The binder, an antibody Fv, covers a surface of peptide methionine sulfoxide reductase MsrB that is made mostly of loops, with a few strand residues. Aromatic rings, charged side chains and exposed backbone all lie within it. Nothing here is measured: every structure and effect is a prediction.

Target: MAQTPRKVQLSDEEWRRRLSPEEYRVAREGGTEPAFTGRYWDHKEEGVYRCVCCGTPLFSSETKYDSGTGWPSFWAPIEEANVAYREDRSLLMRRTEVLCAACDAHLGHVFDDGPPPTGRRYCMNSAALRFSPGPPPG

Starting design: VH: EVQLQQSGAELVKPGASVKLSCKASGYSLTNSLIHWVKQRPGRGLEWIGRIAFGNGSTKYNEKFKSKATLTVDKPSSTAYMQLSSLTSEDSAVYYCARLVGSEDGTYFYWGQGTTLTVSS VL: QAVVTQESALTTSPGETVTLTCRSSTGAVTAGSGANWVQEKPDHLFTGLIGGTSNRIPGVPARFSGSLIGNKAALTITGAQTEDEAIYFCALRYDYLLVFGGGTKLTVL

This is the structural model for those sequences.
Amino acid sequence: MAQTPRKVQLSDEEWRRRLSPEEYRVAREGGTEPAFTGRYWDHKEEGVYRCVCCGTPLFSSETKYDSGTGWPSFWAPIEEANVAYREDRSLLMRRTEVLCAACDAHLGHVFDDGPPPTGRRYCMNSAALRFSPGPPPG
Amino acid sequence: EVQLQQSGAELVKPGASVKLSCKASGYSLTNSLIHWVKQRPGRGLEWIGRIAFGNGSTKYNEKFKSKATLTVDKPSSTAYMQLSSLTSEDSAVYYCARLVGSEDGTYFYWGQGTTLTVSS
Amino acid sequence: QAVVTQESALTTSPGETVTLTCRSSTGAVTAGSGANWVQEKPDHLFTGLIGGTSNRIPGVPARFSGSLIGNKAALTITGAQTEDEAIYFCALRYDYLLVFGGGTKLTVL
């Protein structure tokens, strides 16, 4: 990790102007897209998944896998410093929310039922991500 | 509990097409994939393809790509599979299976099957 | 082209524990393979049992459990009952495609 992401703080009104209504509902209001409806749950192209709000690189296609859950899933972030974590008080199970470290966008949740090498499953909303094709920056 | 109802048995002639249906009663399929599976006696199960009910996105087994066409009708909560240019090799029981997405796993709920007989 | 392999037949007795396995021709079965288990009883009655390797479908009896054992997916029936006599299929995901095994005929005597 060469650098910590810059903080990006905008007003709710400015985020609404930059984001589609669904992107805002998910990334700023903490919503969840319906399973199997997003752009990326079955997407296989090589590239980088960036925060839809601020463009911070979050996940590499190299860690993407088919979890079968209906959401895009990754076994690691592209850089640990680019994501942040927060406890989610779901009644049926303890969940750990994953946020963009730069702008606090809600991305999804992380679980411990993922594949090797990490055993982690980052279960993300497509509406919180924007895909950039091509090899990730070095 | 049975949550998918498939259309009744079909007897058709070679060369024809048939459209099989798979309907949910009393619930929405928006968050579901509908998979279609072929079973012939002694041949096990062959996956034909699936359709994402919410946006119509499809994937097919390459073996069935020119044979099967999957569609959905959202207002009626019904998925369809059309089989074209029928031959005796298409005689089988066809199942739809609903894959329900959830953060902690996925579940298949199976229809009762539709028997298709292709006969001269 | 991936092949999913299961035992063709197994025999057990009421009260016994039996384990069915599901192997991939392409390598180890992992959590990412998303193993699913389905039971077929006479007259084409298909009932889902396990999804996502180990998650029991609601309403399925607790004696059915799914796991990874070695490089395979496994369905274990702890305390088999006579009504468990059936054919059991597993399915594995490959690159967003689904492949079924040949099925295991379980006999309970």

HC and LC denote the binder's heavy and light chains, each numbered sequentially rather than by an antibody scheme. Every round modifies the reference, the best design so far, and is compared with it.

## Round 1: HC position 32

HC Ser32Val replaces a CDR-H1 serine that only grazes target Phe36. The change is predicted to be very harmful and is dropped. The model cannot place the variant reliably. So slight a contact does not explain this, although a branched side chain may disturb the loop.

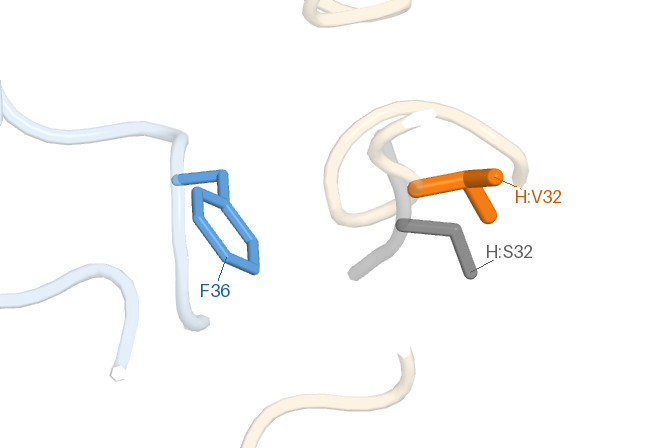
HC Ser32Val beside target Phe36, with the old side chain gray, the new one orange and the target blue. In every panel, a dashed line is a polar contact in that particular model; some don't hold up in repeat predictions, and the text doesn't count them.

## Round 2: HC 106 and LC 30

HC Thr106Asn alters a CDR-H3 residue resting on target Gly68 and Thr69, and LC Thr30Leu a CDR-L1 residue with no lasting contact. By the model, the variant is more likely to bind, and it becomes the reference.

HC Asn106 hydrogen-bonds to the target Gly68 backbone, and LC Leu30 lies against target Pro116. Elsewhere, HC Ser57 and LC Tyr96 gain hydrogen bonds to target Asp42 and Asp66, respectively. An amide suits exposed backbone and leucine suits a proline ring, so either change could be responsible.

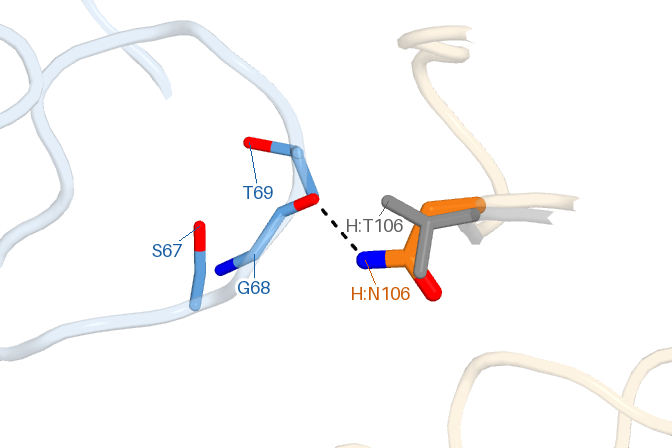
HC Thr106Asn with target Ser67, Gly68 and Thr69.

## Round 3: HC 103 and 106

HC Glu103Asp shortens a CDR-H3 residue that lies against target Trp71 and Phe111, forms a salt bridge with Arg95 and hydrogen-bonds through its backbone to Arg121. HC Asn106Tyr replaces the amide bonded to target Gly68.

The pair is predicted to be severely harmful and is not kept. No dependable binding mode emerges. Aspartate may fall short of target Arg95, or tyrosine may crowd the Gly68 loop.

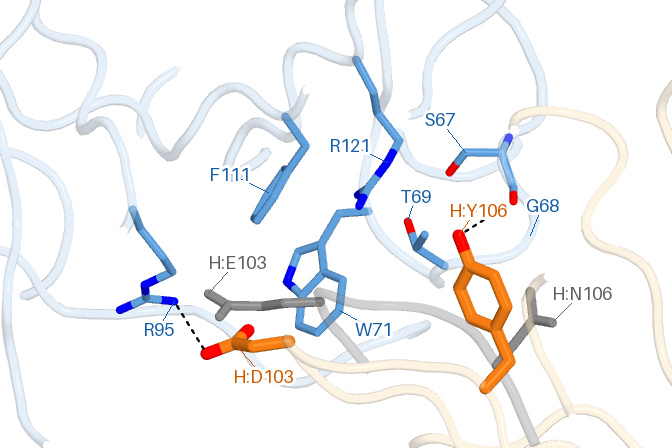
HC Glu103Asp and Asn106Tyr with target residues including Gly68, Trp71, Arg95 and Phe111.

## Round 4: HC 57 and LC 96

HC Ser57Glu replaces the CDR-H2 serine bonded to target Asp42. LC Tyr96Phe removes the hydroxyl from a CDR-L3 residue that contacts target Asp42, Lys44 and Asp66 and hydrogen-bonds to Lys64.

The model makes this variant far less likely to bind, so the reference stands. Its placement is uncertain. Repulsion between glutamate and target Asp42 is a plausible cause, as is the missing hydroxyl.

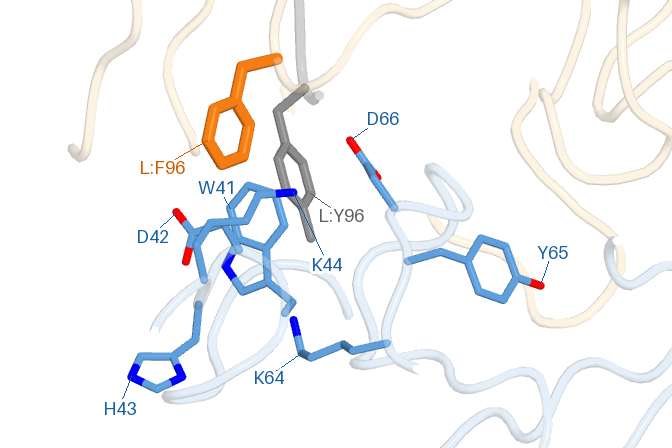
LC Tyr96Phe with target residues including Asp42, Lys44, Lys64 and Asp66.

## Round 5: HC 57

HC Ser57Arg alters the same partner of target Asp42, this time alone. It is predicted to be helpful and is carried forward. Arginine forms a salt bridge with target Asp42 and a hydrogen bond to the Gly38 backbone. Its reach and positive charge probably outweigh a contact lost between HC Asn31 and target Ala35.

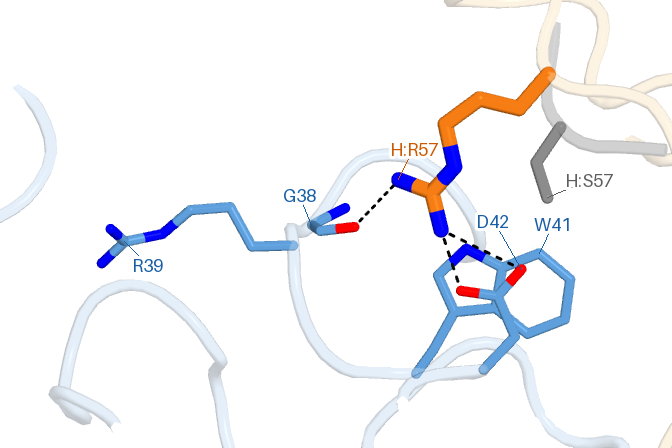
HC Ser57Arg with target Gly38, Arg39, Trp41 and Asp42.

## Round 6: HC 33

HC Leu33Phe enlarges a CDR-H1 side chain seated against target Phe36 and Trp41. Binding becomes much less likely by the model, and leucine stays. The variant has no trustworthy pose, perhaps because a rigid ring cannot fit where leucine meets these aromatics.

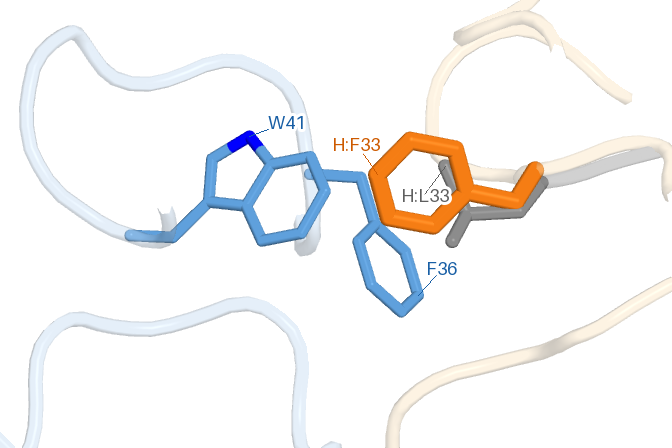
HC Leu33Phe, overlaid on the reference pose, with target Phe36 and Trp41.

## Round 7: LC 32

LC Gly32Thr adds a side chain where CDR-L1 skims target residues 65–67 and 113–115. The change is predicted to be harmful and is discarded. Threonine contacts target Tyr65 and Pro115, but HC Glu103 no longer nestles against target Arg95. The added bulk may shift the binder at a cost elsewhere.

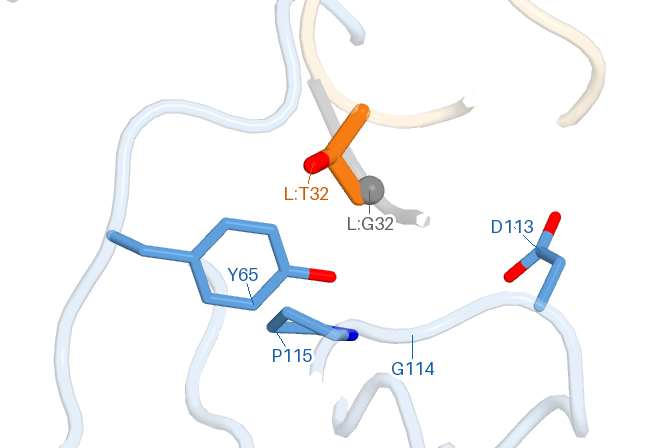
LC Gly32Thr with target Tyr65, Asp113, Gly114 and Pro115.

## Round 8: HC 102

HC Ser102Leu alters a CDR-H3 residue whose backbone hydrogen-bonds to that of target Thr69. The prediction is that this is harmless but no better, so serine remains. Leucine loses the bond and only brushes target Thr69 and Trp71, suggesting that the bond is dispensable.

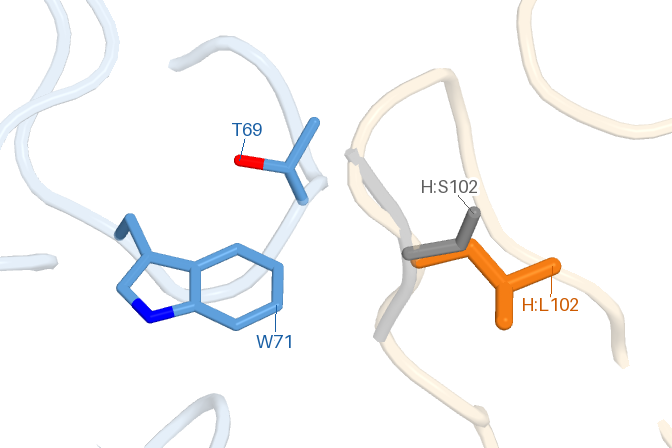
HC Ser102Leu with target Thr69 and Trp71.

## Round 9: HC 50 and LC 96

HC Arg50Trp replaces a CDR-H2 residue that rests on target Trp41 and forms a salt bridge with Asp42. LC Tyr96Lys replaces the ring contacting target Asp42, Lys44, Lys64 and Asp66.

Together they are predicted to be very harmful, and neither is retained. Tryptophan still meets target Trp41 but cannot form the salt bridge, while lysine keeps only the Asp42 contact. LC Asp95 also loses close contact with target Lys44. Either change could weaken this charged patch.

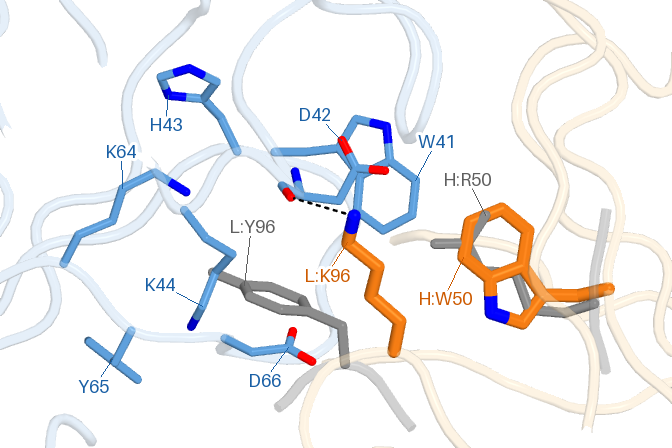
LC Tyr96Lys and HC Arg50Trp with target residues including Trp41, Asp42, Lys44 and Lys64.

## Round 10: HC 99

HC Leu99His changes a CDR-H3 residue that, in the reference, makes only marginal contact with target Phe36. The variant is more likely to bind, by the model, and takes over as the reference.

Histidine sits against target Phe36 and Gly68 and hydrogen-bonds to the Gly68 backbone, while HC Asn106 gives up its own bond there. HC Asn31 gains contact with target Pro34. A polar ring probably suits a spot bordered by both an aromatic side chain and exposed backbone.

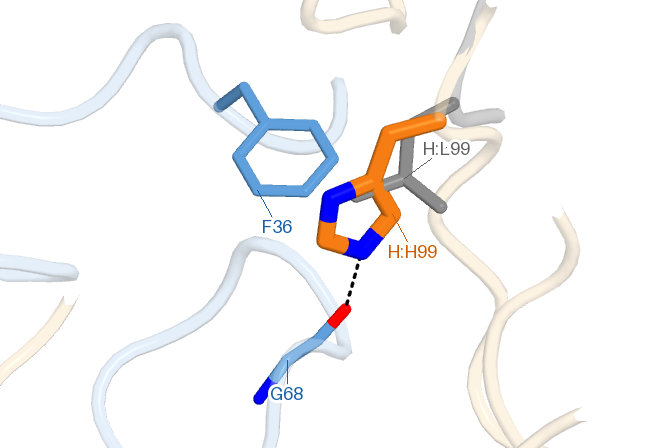
HC Leu99His with target Phe36 and Gly68.

## Round 11: HC 102

HC Ser102Trp again replaces the serine bonded through its backbone to target Thr69. A strongly harmful effect is predicted, and the reference is unchanged. Tryptophan loses the bond and scarcely reaches target Thr69 and Trp71. Leucine did the same without penalty, so these contacts do not explain the result; the larger ring may strain the loop.

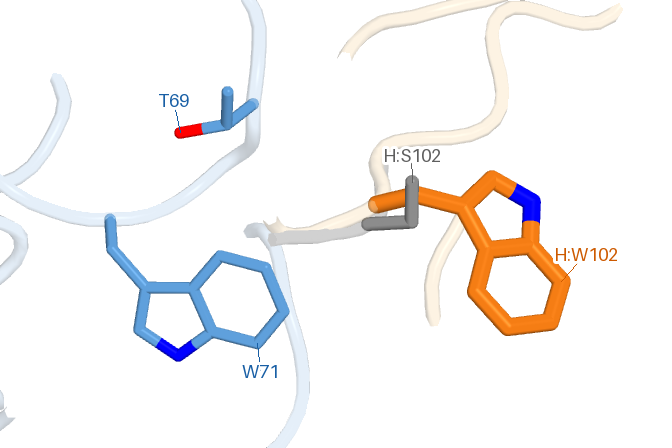
HC Ser102Trp with target Thr69 and Trp71.

## Round 12: HC 31 and 57

HC Asn31Leu replaces a residue lying against target Pro34 and Ala35, and HC Arg57Trp the arginine bonded to target Gly38 and Asp42. By the model, the result is less likely to bind, and it is set aside.

Leucine keeps only the Pro34 contact, and tryptophan makes glancing contacts without either bond. HC Asn106 gains a hydrogen bond to the target Ser67 backbone. Losing the salt bridge probably matters, though the changes are not separated.

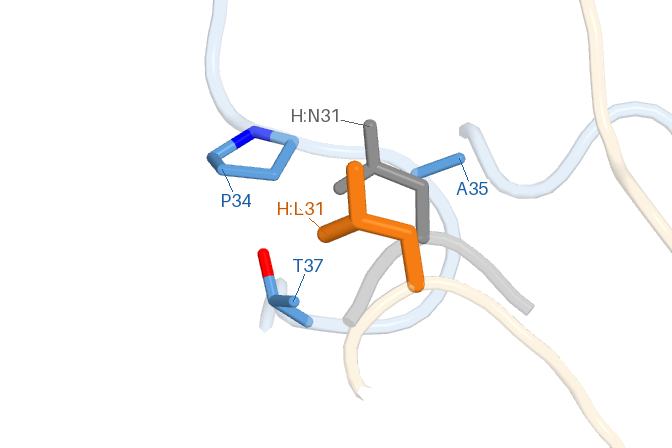
HC Asn31Leu with target Pro34, Ala35 and Thr37.

## Round 13: HC 50 and LC 93

HC Arg50Val removes a partner of target Trp41 and Asp42. LC Arg93Tyr replaces a CDR-L3 residue that forms a salt bridge with target Asp66 and hydrogen-bonds to the backbone of Asp66 and Ser67.

The combination is predicted to be highly harmful and is not adopted. Valine makes no persistent contact, and tyrosine meets only target Gly68. LC Tyr96 trades its bond to target Lys64 for one to the Trp41 backbone, and contacts with Pro116 and Lys44 are lost. The likely cause is leaving target aspartates with fewer positive partners.

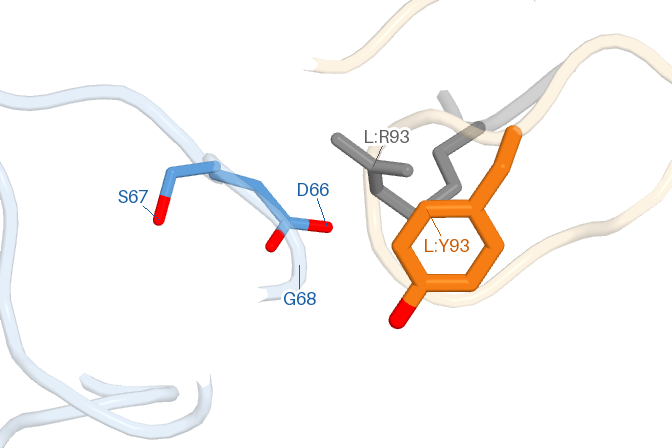
LC Arg93Tyr with target Asp66, Ser67 and Gly68.

## Round 14: HC 99 and 101

HC His99Leu reverts the residue contacting target Phe36 and Gly68. HC Gly101Tyr adds a ring where CDR-H3 passes lightly over target Ala35, Phe36, Thr69 and Trp71. The model rates this variant far less likely to bind, and the reference holds.

Leucine loses the Gly68 bond. Tyrosine settles against target Phe36, Thr69 and Trp71, but HC Glu103 loses contact with Trp71 and Phe111. Round 10 suggests that the reversion explains part of the loss, and tyrosine may also displace the loop.

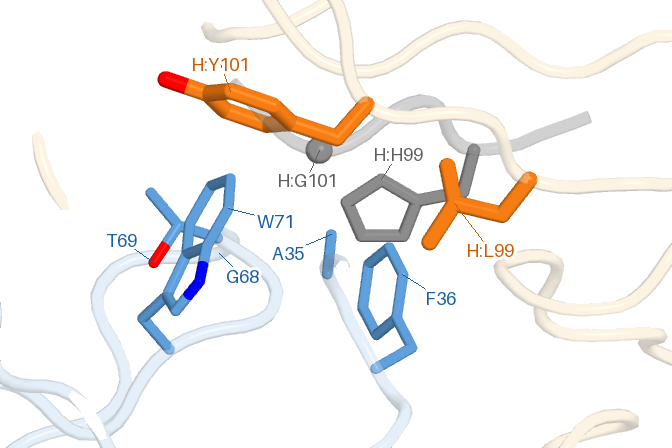
HC Gly101Tyr and His99Leu with target residues including Phe36, Gly68, Thr69 and Trp71.

## The resulting design

The best design comes from round 10 and carries HC Ser57Arg, Leu99His and Thr106Asn, plus LC Thr30Leu. It has a confidently modelled interface and is predicted to be far more likely to bind than the start.

Final design: VH: EVQLQQSGAELVKPGASVKLSCKASGYSLTNSLIHWVKQRPGRGLEWIGRIAFGNGRTKYNEKFKSKATLTVDKPSSTAYMQLSSLTSEDSAVYYCARHVGSEDGNYFYWGQGTTLTVSS VL: QAVVTQESALTTSPGETVTLTCRSSTGAVLAGSGANWVQEKPDHLFTGLIGGTSNRIPGVPARFSGSLIGNKAALTITGAQTEDEAIYFCALRYDYLLVFGGGTKLTVL

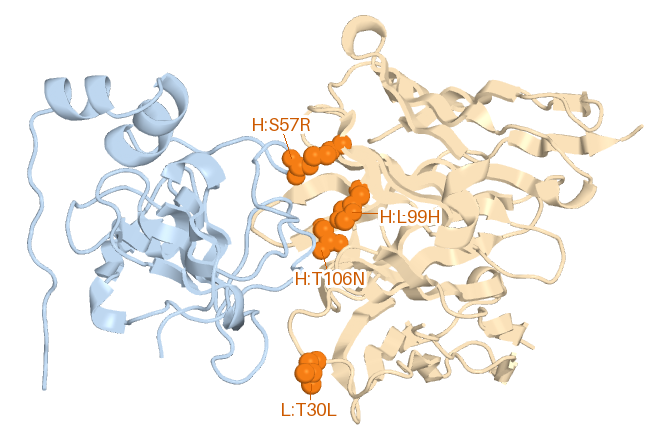
The final complex, with the target pale blue, the binder pale orange and side chains that differ from the start as orange spheres.

## What this target wants

The predictions favor positive partners for the target's aspartates: arginines at HC 50 and 57 for Asp42, and at LC 93 for Asp66. They also favor keeping HC Glu103 against target Arg95, Trp71 and Phe111, and LC Tyr96 beside Lys44 and Lys64, with LC Asp95 pairing with Lys44. Of these, only HC 57 is tested alone.

Target Phe36 and Trp41 appear to suit leucine at HC 33, and Phe36 and Gly68 a polar ring at HC 99. HC Asn106 near target Gly68 and LC Leu30 on Pro116 are favored as a pair.

The predictions disfavor valine at HC 32, phenylalanine at HC 33, tryptophan at HC 102 and threonine at LC 32, and probably tyrosine at HC 101. Extra contact at either glycine position comes with losses around HC Glu103, so both appear best left small.